Designing a minibinder against a bacterial FAS1-like dehydratase domain

The target is a bacterial protein containing a FAS1-like dehydratase domain, and the binder is a helical miniprotein of 92 residues.

Target sequence: MKSGKEVMSKSLNQTFQLPIGTLDDARKLIGTKTGPTRSDVPMDLSTAMALCGIIEDPNPNYWHAAVSEEIWGARIVPPAMLKGAFCTLPWYPPGVPRAQRTMGAAIVPLPANTLINVGTEETFHRPIRAGDWLTLTEILESVSDEKQTALGPGYFITTKIEWHDETGALVAEGRNILLRYRVEEEADA

Starting binder: GYKSAREYFEEILDSLEKGKLKEARETLTEFLREVHANGFGGFEEPLYFPVGIKLMLIVMRAEKGDEKAKEVLKKAAEAKSIDEIAKIVYSN

Predicted complex (target, then binder):
């Protein structure tokens, strides 16, 4: 039984583990690539329209076929759908491999027990079309020296991500900026 | 400051457990807007985004009085992983 007087927030298990090591270990991995990883599903128009309805995005390209077809020659989905298509199914039948849930930052050993995303940027060479099947690759570009942050001592990791379509054309590219930082463990708190 | 997808969902589940549907909806909207605006990575645990979209639709049904949706949200509030939430949400 749970009550409104419960002191702690809900707790959800993390689905990955962070490698521990030294800054030198991490720097040896600069240039390491992960992928290519194919999307689990094609870019789904109905899910994209649900998102737009929830956040009240009025862009007529997402709502009106005539508008998107005239401008782009296709139905398109918003950029956020890049984040909704990889390693996203709750179950795969026997014999169908699940895409690995590992991201580039997961291969970086550091003396830091926590990870947060602190920034992302993407450049699109074309809009994402409904029905696109995409593949992504990720490259470890850099690992900073130790920095003092509001969250404690930590390390900034930059990865480069590229998304390609089924013809091999680059659809989007970007950078993901992550902070690996150390939180003192409260043994008996 | 910055809040992870997991932290967003912990807050959402706490609101759902307390029957605070409006607060859950507002937190879900904030999460989905952060993902949409590219200020939020999401790649480390990718299920949160598509599950968040589906969970929001269930919250909206519950706000309109759908009793099955309310029951689904009670089960979701008890989940201990995003995989558990996904199984509940994708089947409803």
């Amino acid at each position: 039984m749970k009550s409104g007087k419960e002191v702690m927030s809900k707790s959800l298990n993390q689905t990955f583990q962070l490698p521990i090591g030294t800054l030198d270990d991490a720097r040896k991995l600069i240039g390491t690539k992960t992928g290519p990883t194919r999307s689990d599903v094609p870019m789904d128009l109905s899910t994209a329209m649900a998102l737009c309805g929830i956040i009240e995005d009025p862009n007529p390209n997402y709502w009106h076929a005539a508008v998107s077809e005239e401008i782009w020659g296709a139905r398109i989905v918003p950029p956020a759908m890049l984040k909704g298509a990889f390693c996203t199914l709750p179950w795969y039948p026997p014999g169908v491999p699940r895409a690995q849930r590992t991201m580039g930052a997961a291969i970086v050993p550091l003396p830091a027990n926590t990870l947060i995303n602190v920034g992302t940027e993407e450049t699109f060479h074309r809009p994402i079309r409904a029905g696109d099947w995409l593949t992504l690759t990720e490259i470890l570009e850099s690992v900073s020296d130790e920095k003092q942050t509001a969250l404690g001592p930590g390390y900034f990791i930059t990865t480069k991500i590229e998304w390609h379509d089924e013809t091999g054309a680059l659809v989007a590219e970007g950078r993901n900026i992550l902070l690996r930082y150390r939180v003192e463990e409260e043994a008996d708190a | 400051g910055y809040k992870s997808a997991r932290e967003y969902f912990e807050e959402i589940l706490d609101s759902l457990e307390k029957g605070k549907l409006k607060e859950a909806r507002e937190t879900l909207t904030e999460f989905l807007r952060e993902v949409h605006a590219n200020g939020f990575g999401g790649f480390e645990e990718p299920l949160y985004f598509p599950v968040g979209i589906k969970l929001m639709l269930i919250v909206m049904r519950a706000e309109k009085g759908d009793e099955k949706a309310k029951e689904v949200l009670k089960k979701a509030a008890e989940a201990k992983s995003i995989d558990e939430i996904a199984k509940i949400v994708y089947s409803n």

The site on the target includes an N-terminal loop around K10 to F16, a largely hydrophobic helical surface bearing L51, I54, I55 and A80 to G84, and strands carrying L115 to T120 and N176. All structures and binding effects here are computed, so they are plausible estimates rather than measurements. Every swap is in the binder, and each trial is compared with the parent sequence, the best design up to that point.

Trial 1. Judged against the parent sequence, the variant with E45Q, P46G and Y90L has a looser predicted hold. In helix 3, E45 lies against target Q14 to F16 and hydrogen-bonds to T15, whereas Q45 only grazes target K83. L90 covers target P90 less well than the tyrosine, and binder H36 loses its hydrogen bond to target D57. Glycine may also loosen the start of the helix, though the three effects cannot be separated.

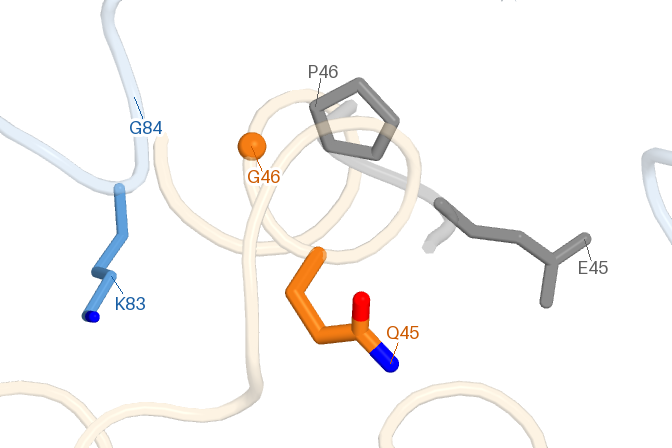
E45Q and P46G near target K83 and G84, with the old binder laid onto the new pose, old side chains gray, new ones orange and target residues blue. Here and below, any dashes link polar atoms that lie close in one sampled model; some don't hold up in repeat predictions, and the text doesn't count them.

Trial 2. When T29I and F43P are introduced, predicted binding improves. Position 29, in helix 2, brushes target I54 with either side chain. The visible change is in the following loop, where F43 rests against target K83 and W163, while P43 sits against target F16 and L115. Binder E44 also takes over the hydrogen bonds to target T15 from E45. A compact, rigid ring plausibly suits this hydrophobic spot, although neither swap is tested alone. Both are carried forward.

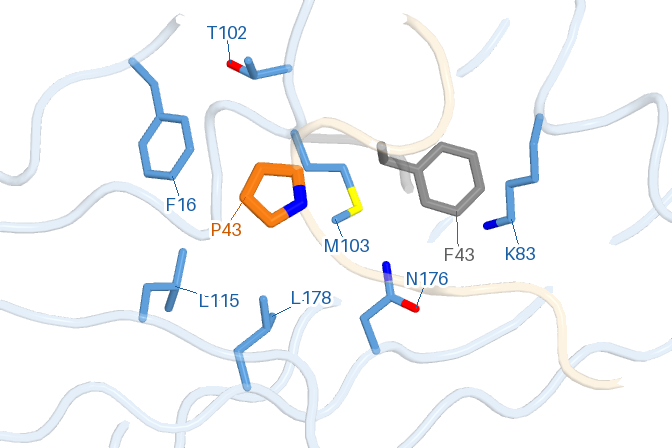
F43P among target F16, K83, M103 and L115.

Trial 3. For E17H, E44T and Y48K, the affinity prediction is sharply down. The variant has no reliable docked position, so we can only read what is removed: the salt bridge from E17 in helix 1 to target K10, the glutamate at 44 that bonds to target T15, and the ring of Y48 in helix 3 against target L12. All three hold the same target loop, which may explain the size of the loss.

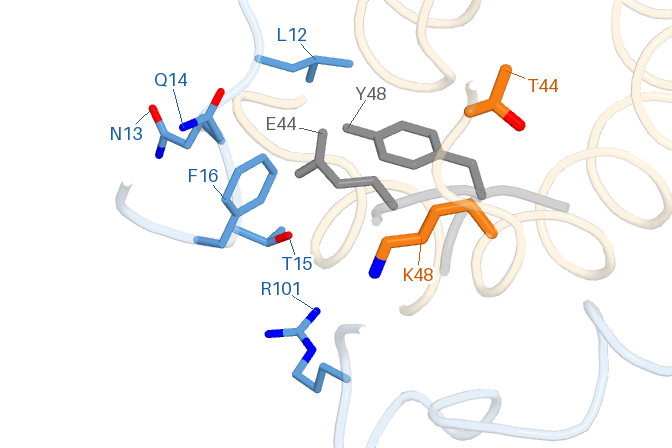
E44T and Y48K beside target L12 to F16, with the variant laid onto the earlier design's pose.

Trial 4. The combination of G41S, M56V and K80Y probably binds more tightly than the parent sequence, according to the prediction. In the loop, G41 makes a backbone hydrogen bond to target N117, while S41 has only light contact with target K83, N117, T120 and N176. V56, in helix 3, meets target I54 as the methionine does. Y80, in a later loop, adds to the backbone bonding with target N13. These small differences do not clearly explain the gain, and all three swaps are kept.

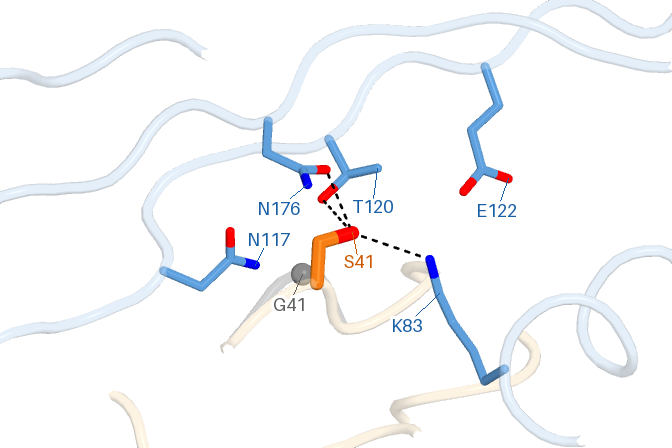
G41S near target K83, N117, T120 and N176.

Trial 5. Set beside the parent sequence, a binder carrying R6M, R33F and Y48V is expected to grip far more loosely. It cannot be placed on the target with any certainty. In the parent, R6 in helix 1 lies along target L12 and hydrogen-bonds to Q14, R33 in helix 2 rests on target I55, and Y48 skims target L12 and N13. Methionine cannot replace that arginine bond, but any of the swaps could be responsible.

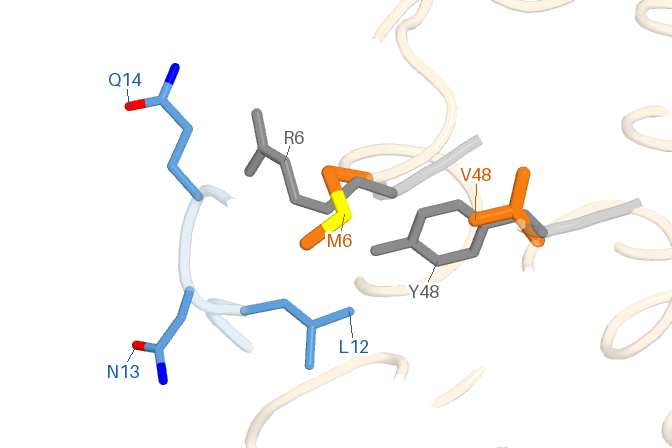
R6M and Y48V with target L12, N13 and Q14.

Trial 6. With Y48M and Y90M in place, computed binding declines steeply. Neither methionine keeps a consistent contact, so Y48's light touch on target L12 and N13 goes, as does the packing of Y90, in helix 5, against target P90. The bond from binder H36 to target D57 disappears too. Aromatic rings stack well on proline, and a flexible chain may be a poor substitute. Y48 contacts so little that any contribution from it could be structural.

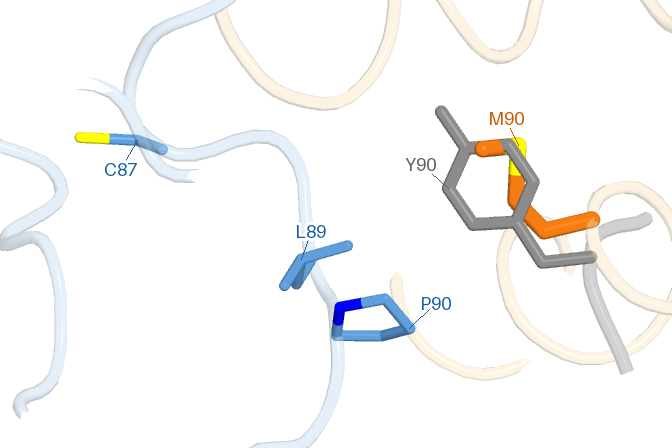
Y90M near target C87, L89 and P90.

Trial 7. The predicted affinity for Y2M, E10F and K18M is down. Y2, near the N-terminus, and K18, in helix 1, make only glancing contacts, which the methionines lose. More telling is E10, also in helix 1, which lies along target K10 to L12 and hydrogen-bonds to the L12 backbone. F10 meets only target K10 and cannot make that bond, a likely contributor to the loss.

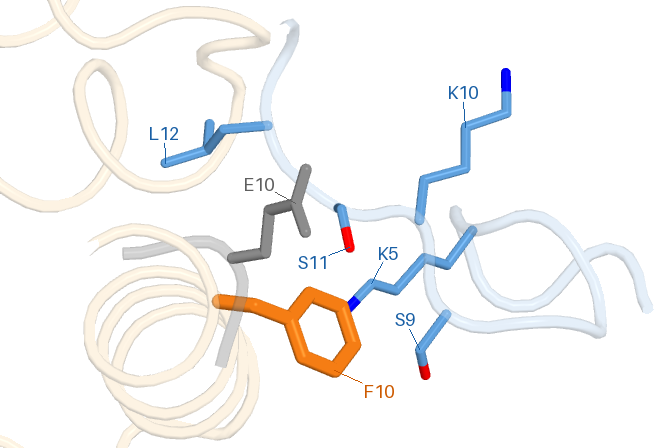
E10F against target K10, S11 and L12.

Trial 8. D14E with Y80K is probably indistinguishable from the parent sequence in modelled binding. The longer E14, in helix 1, reaches target M8 and bonds to the backbone of target K10, where aspartate only skirts the loop. K80 bonds to target N13 through its backbone just as Y80 does, suggesting that this side chain matters little. The added contacts bring no evident benefit, and the parent stays.

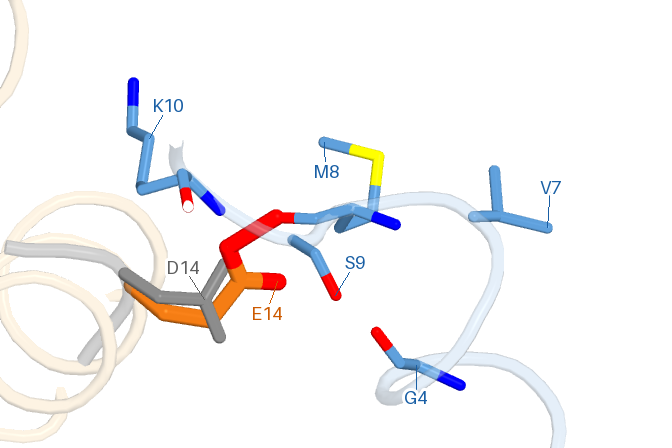
D14E beside target V7 to K10.

Trial 9. Compared with the parent sequence, the I29A, S41T and Y48F variant has a much looser computed hold. A29 gives up most of the isoleucine's contact with target I54, and F48 remains marginal at target L12. T41 gains packing and a backbone bond with target I116, but binder R6 and H36 lose their bonds to target Q14 and D57, suggesting a shifted fit. Every variant that replaces Y48 has now fared much worse, though always with other swaps present.

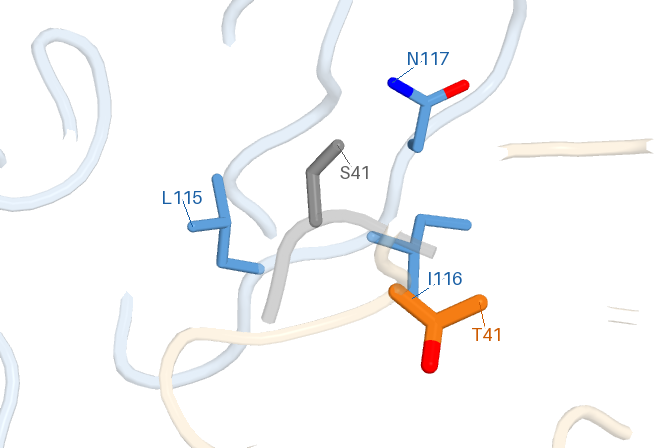
S41T near target L115, I116 and N117, with the old binder laid onto the new pose.

Trial 10. On introducing F9W alone, predicted binding holds steady. Both rings, in helix 1, sit at the fringe of target L12. Binder Y48 gains contact with that leucine while binder I85 loses it, so the extra bulk seems merely to redistribute the packing. The swap is not kept.

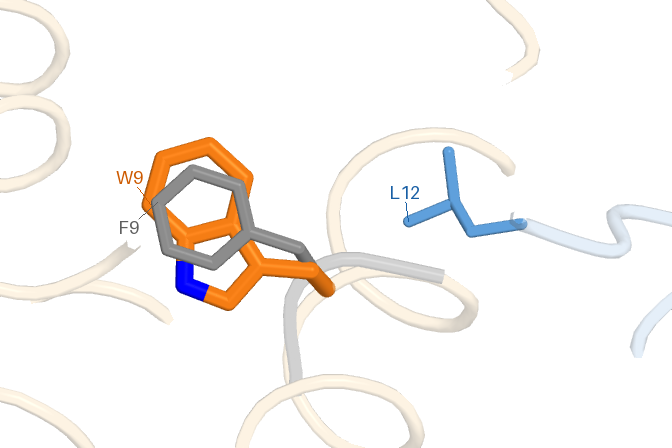
F9W next to target L12.

Trial 11. For E10K, A79N and D83S, expected affinity is lower. The new lysine only grazes target S11, losing the glutamate's bond to the L12 backbone and putting a positive charge near the target's own K10. In helix 5, S83 abandons the aspartate's salt bridge to target R101, while loop position 79 stays peripheral. Both replacements of binder E10 lose the same bond and occur in weaker designs, which points to the glutamate without isolating it.

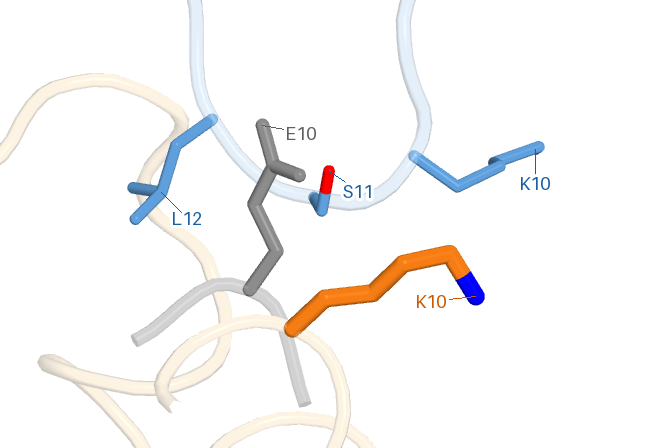
E10K beside target K10, S11 and L12.

Trial 12. G39F with I53L probably binds more loosely than the parent sequence, as modelled. In the loop, F39 gains a backbone bond to target K83, but its ring finds no firm packing on the target. In helix 3, I53 spans target T47 and L51, whereas L53 keeps only L51. Binder P43 also slips off target L115. Either the leucine's shape or the loss of a flexible glycine could be the cause.

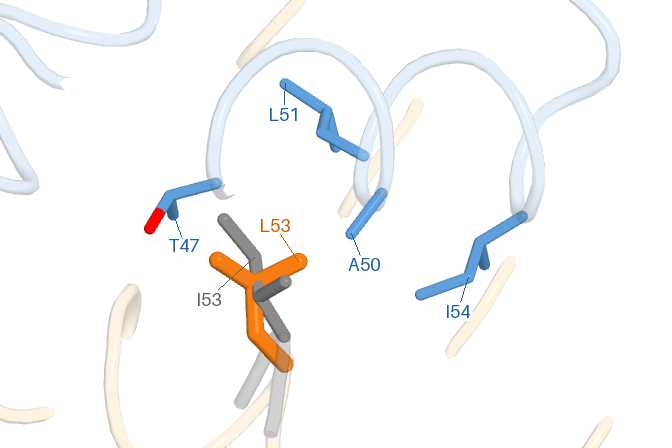
I53L among target T47, A50, L51 and I54.

Trial 13. Measured in prediction against the parent sequence, the hold of S41N, L57F and E78A is neither firmer nor looser. N41 hydrogen-bonds to target K83 and E122 and, through its backbone, to N176. F57, in helix 3, extends the leucine's contact with target I54 to A50, while position 78 in helix 4 stays at the edge of target K10. The richer interface yields no net gain, perhaps because the new polar bonds largely replace bonds to water. The parent is retained.

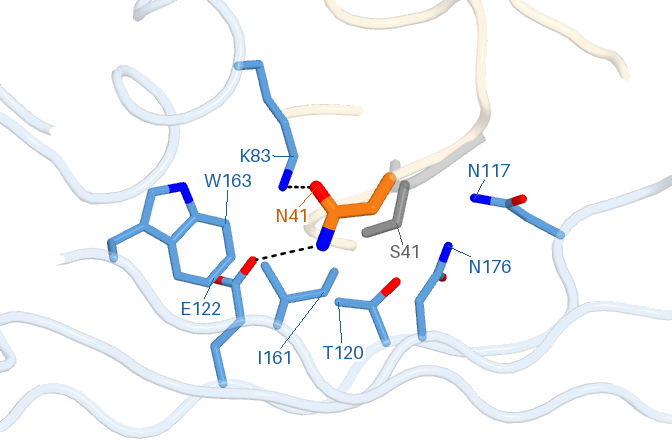
S41N among target K83, N117, E122 and N176.

Trial 14. When P50N is introduced, computed binding improves. P50, within helix 3, rests against target G84. Asparagine keeps that contact and adds a hydrogen bond to the glycine's backbone, which has no side chain to shield it. Removing a proline may also relax the helix, and binder I53 now reaches target I54, although binder R6 leaves target Q14. This single swap earns the credit and is carried forward.

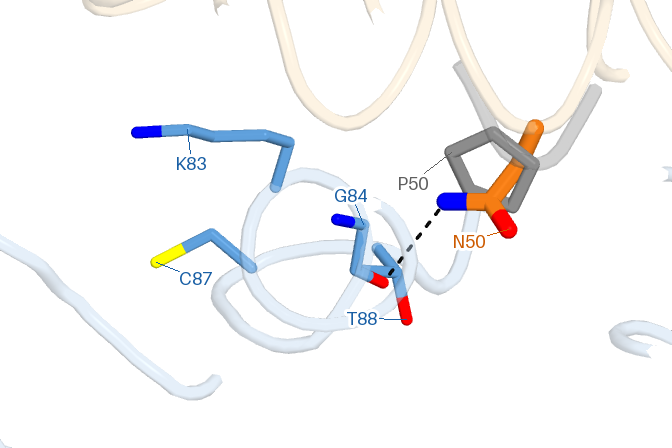
P50N with target K83, G84, C87 and T88.

Trial 15. With Y80L, predicted affinity is essentially flat. Leucine keeps the backbone-to-backbone bond with target N13, despite losing the other bond to that residue. Lysine, tyrosine and leucine all appear acceptable here, as one would expect of a main-chain contact. Y80 stays.

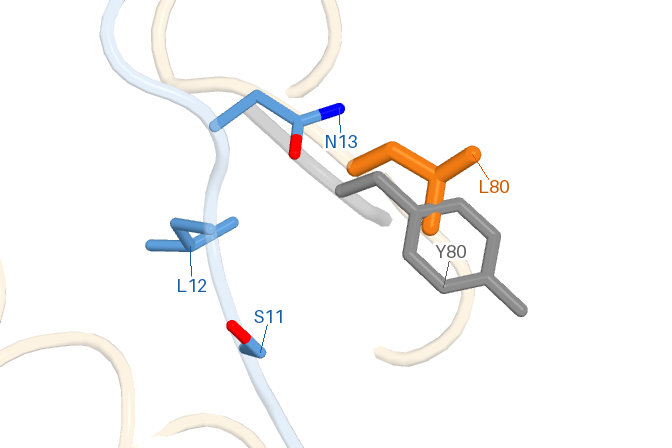
Y80L near target S11, L12 and N13.

The best design overall comes from trial 14 and carries T29I, G41S, F43P, P50N, M56V and K80Y. It is predicted to bind far better than the starting binder, with a confidently modelled interface.

Final binder: GYKSAREYFEEILDSLEKGKLKEARETLIEFLREVHANGFSGPEEPLYFNVGIKLVLIVMRAEKGDEKAKEVLKKAAEAYSIDEIAKIVYSN

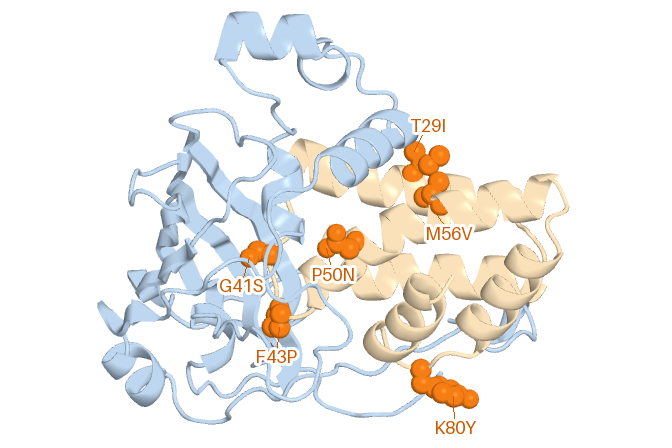
The final complex, with the target pale blue, the binder pale orange and side chains that differ from the start as orange spheres.

The predictions favor a binder that holds the target's N-terminal loop with acidic side chains: E10 at the L12 backbone, E17 at K10 and E44 at T15. Against the helical surface around target L51 and I54, they favor hydrophobic binder residues at 29, 32, 49, 53, 56 and 57, with H36 bonding to target D57. The best isolated evidence is for asparagine at binder 50, bonding to target G84. The favored design also places a compact proline at 43 against target F16 and L115, a small polar residue at 41 near target N176, and a tyrosine at 90 on target P90. Binder positions 9 and 80 tolerate the substitutions tried. The predictions argue against replacing binder Y48, E10 or Y90, although each was changed only in combination, and against assuming that extra contacts alone will improve binding.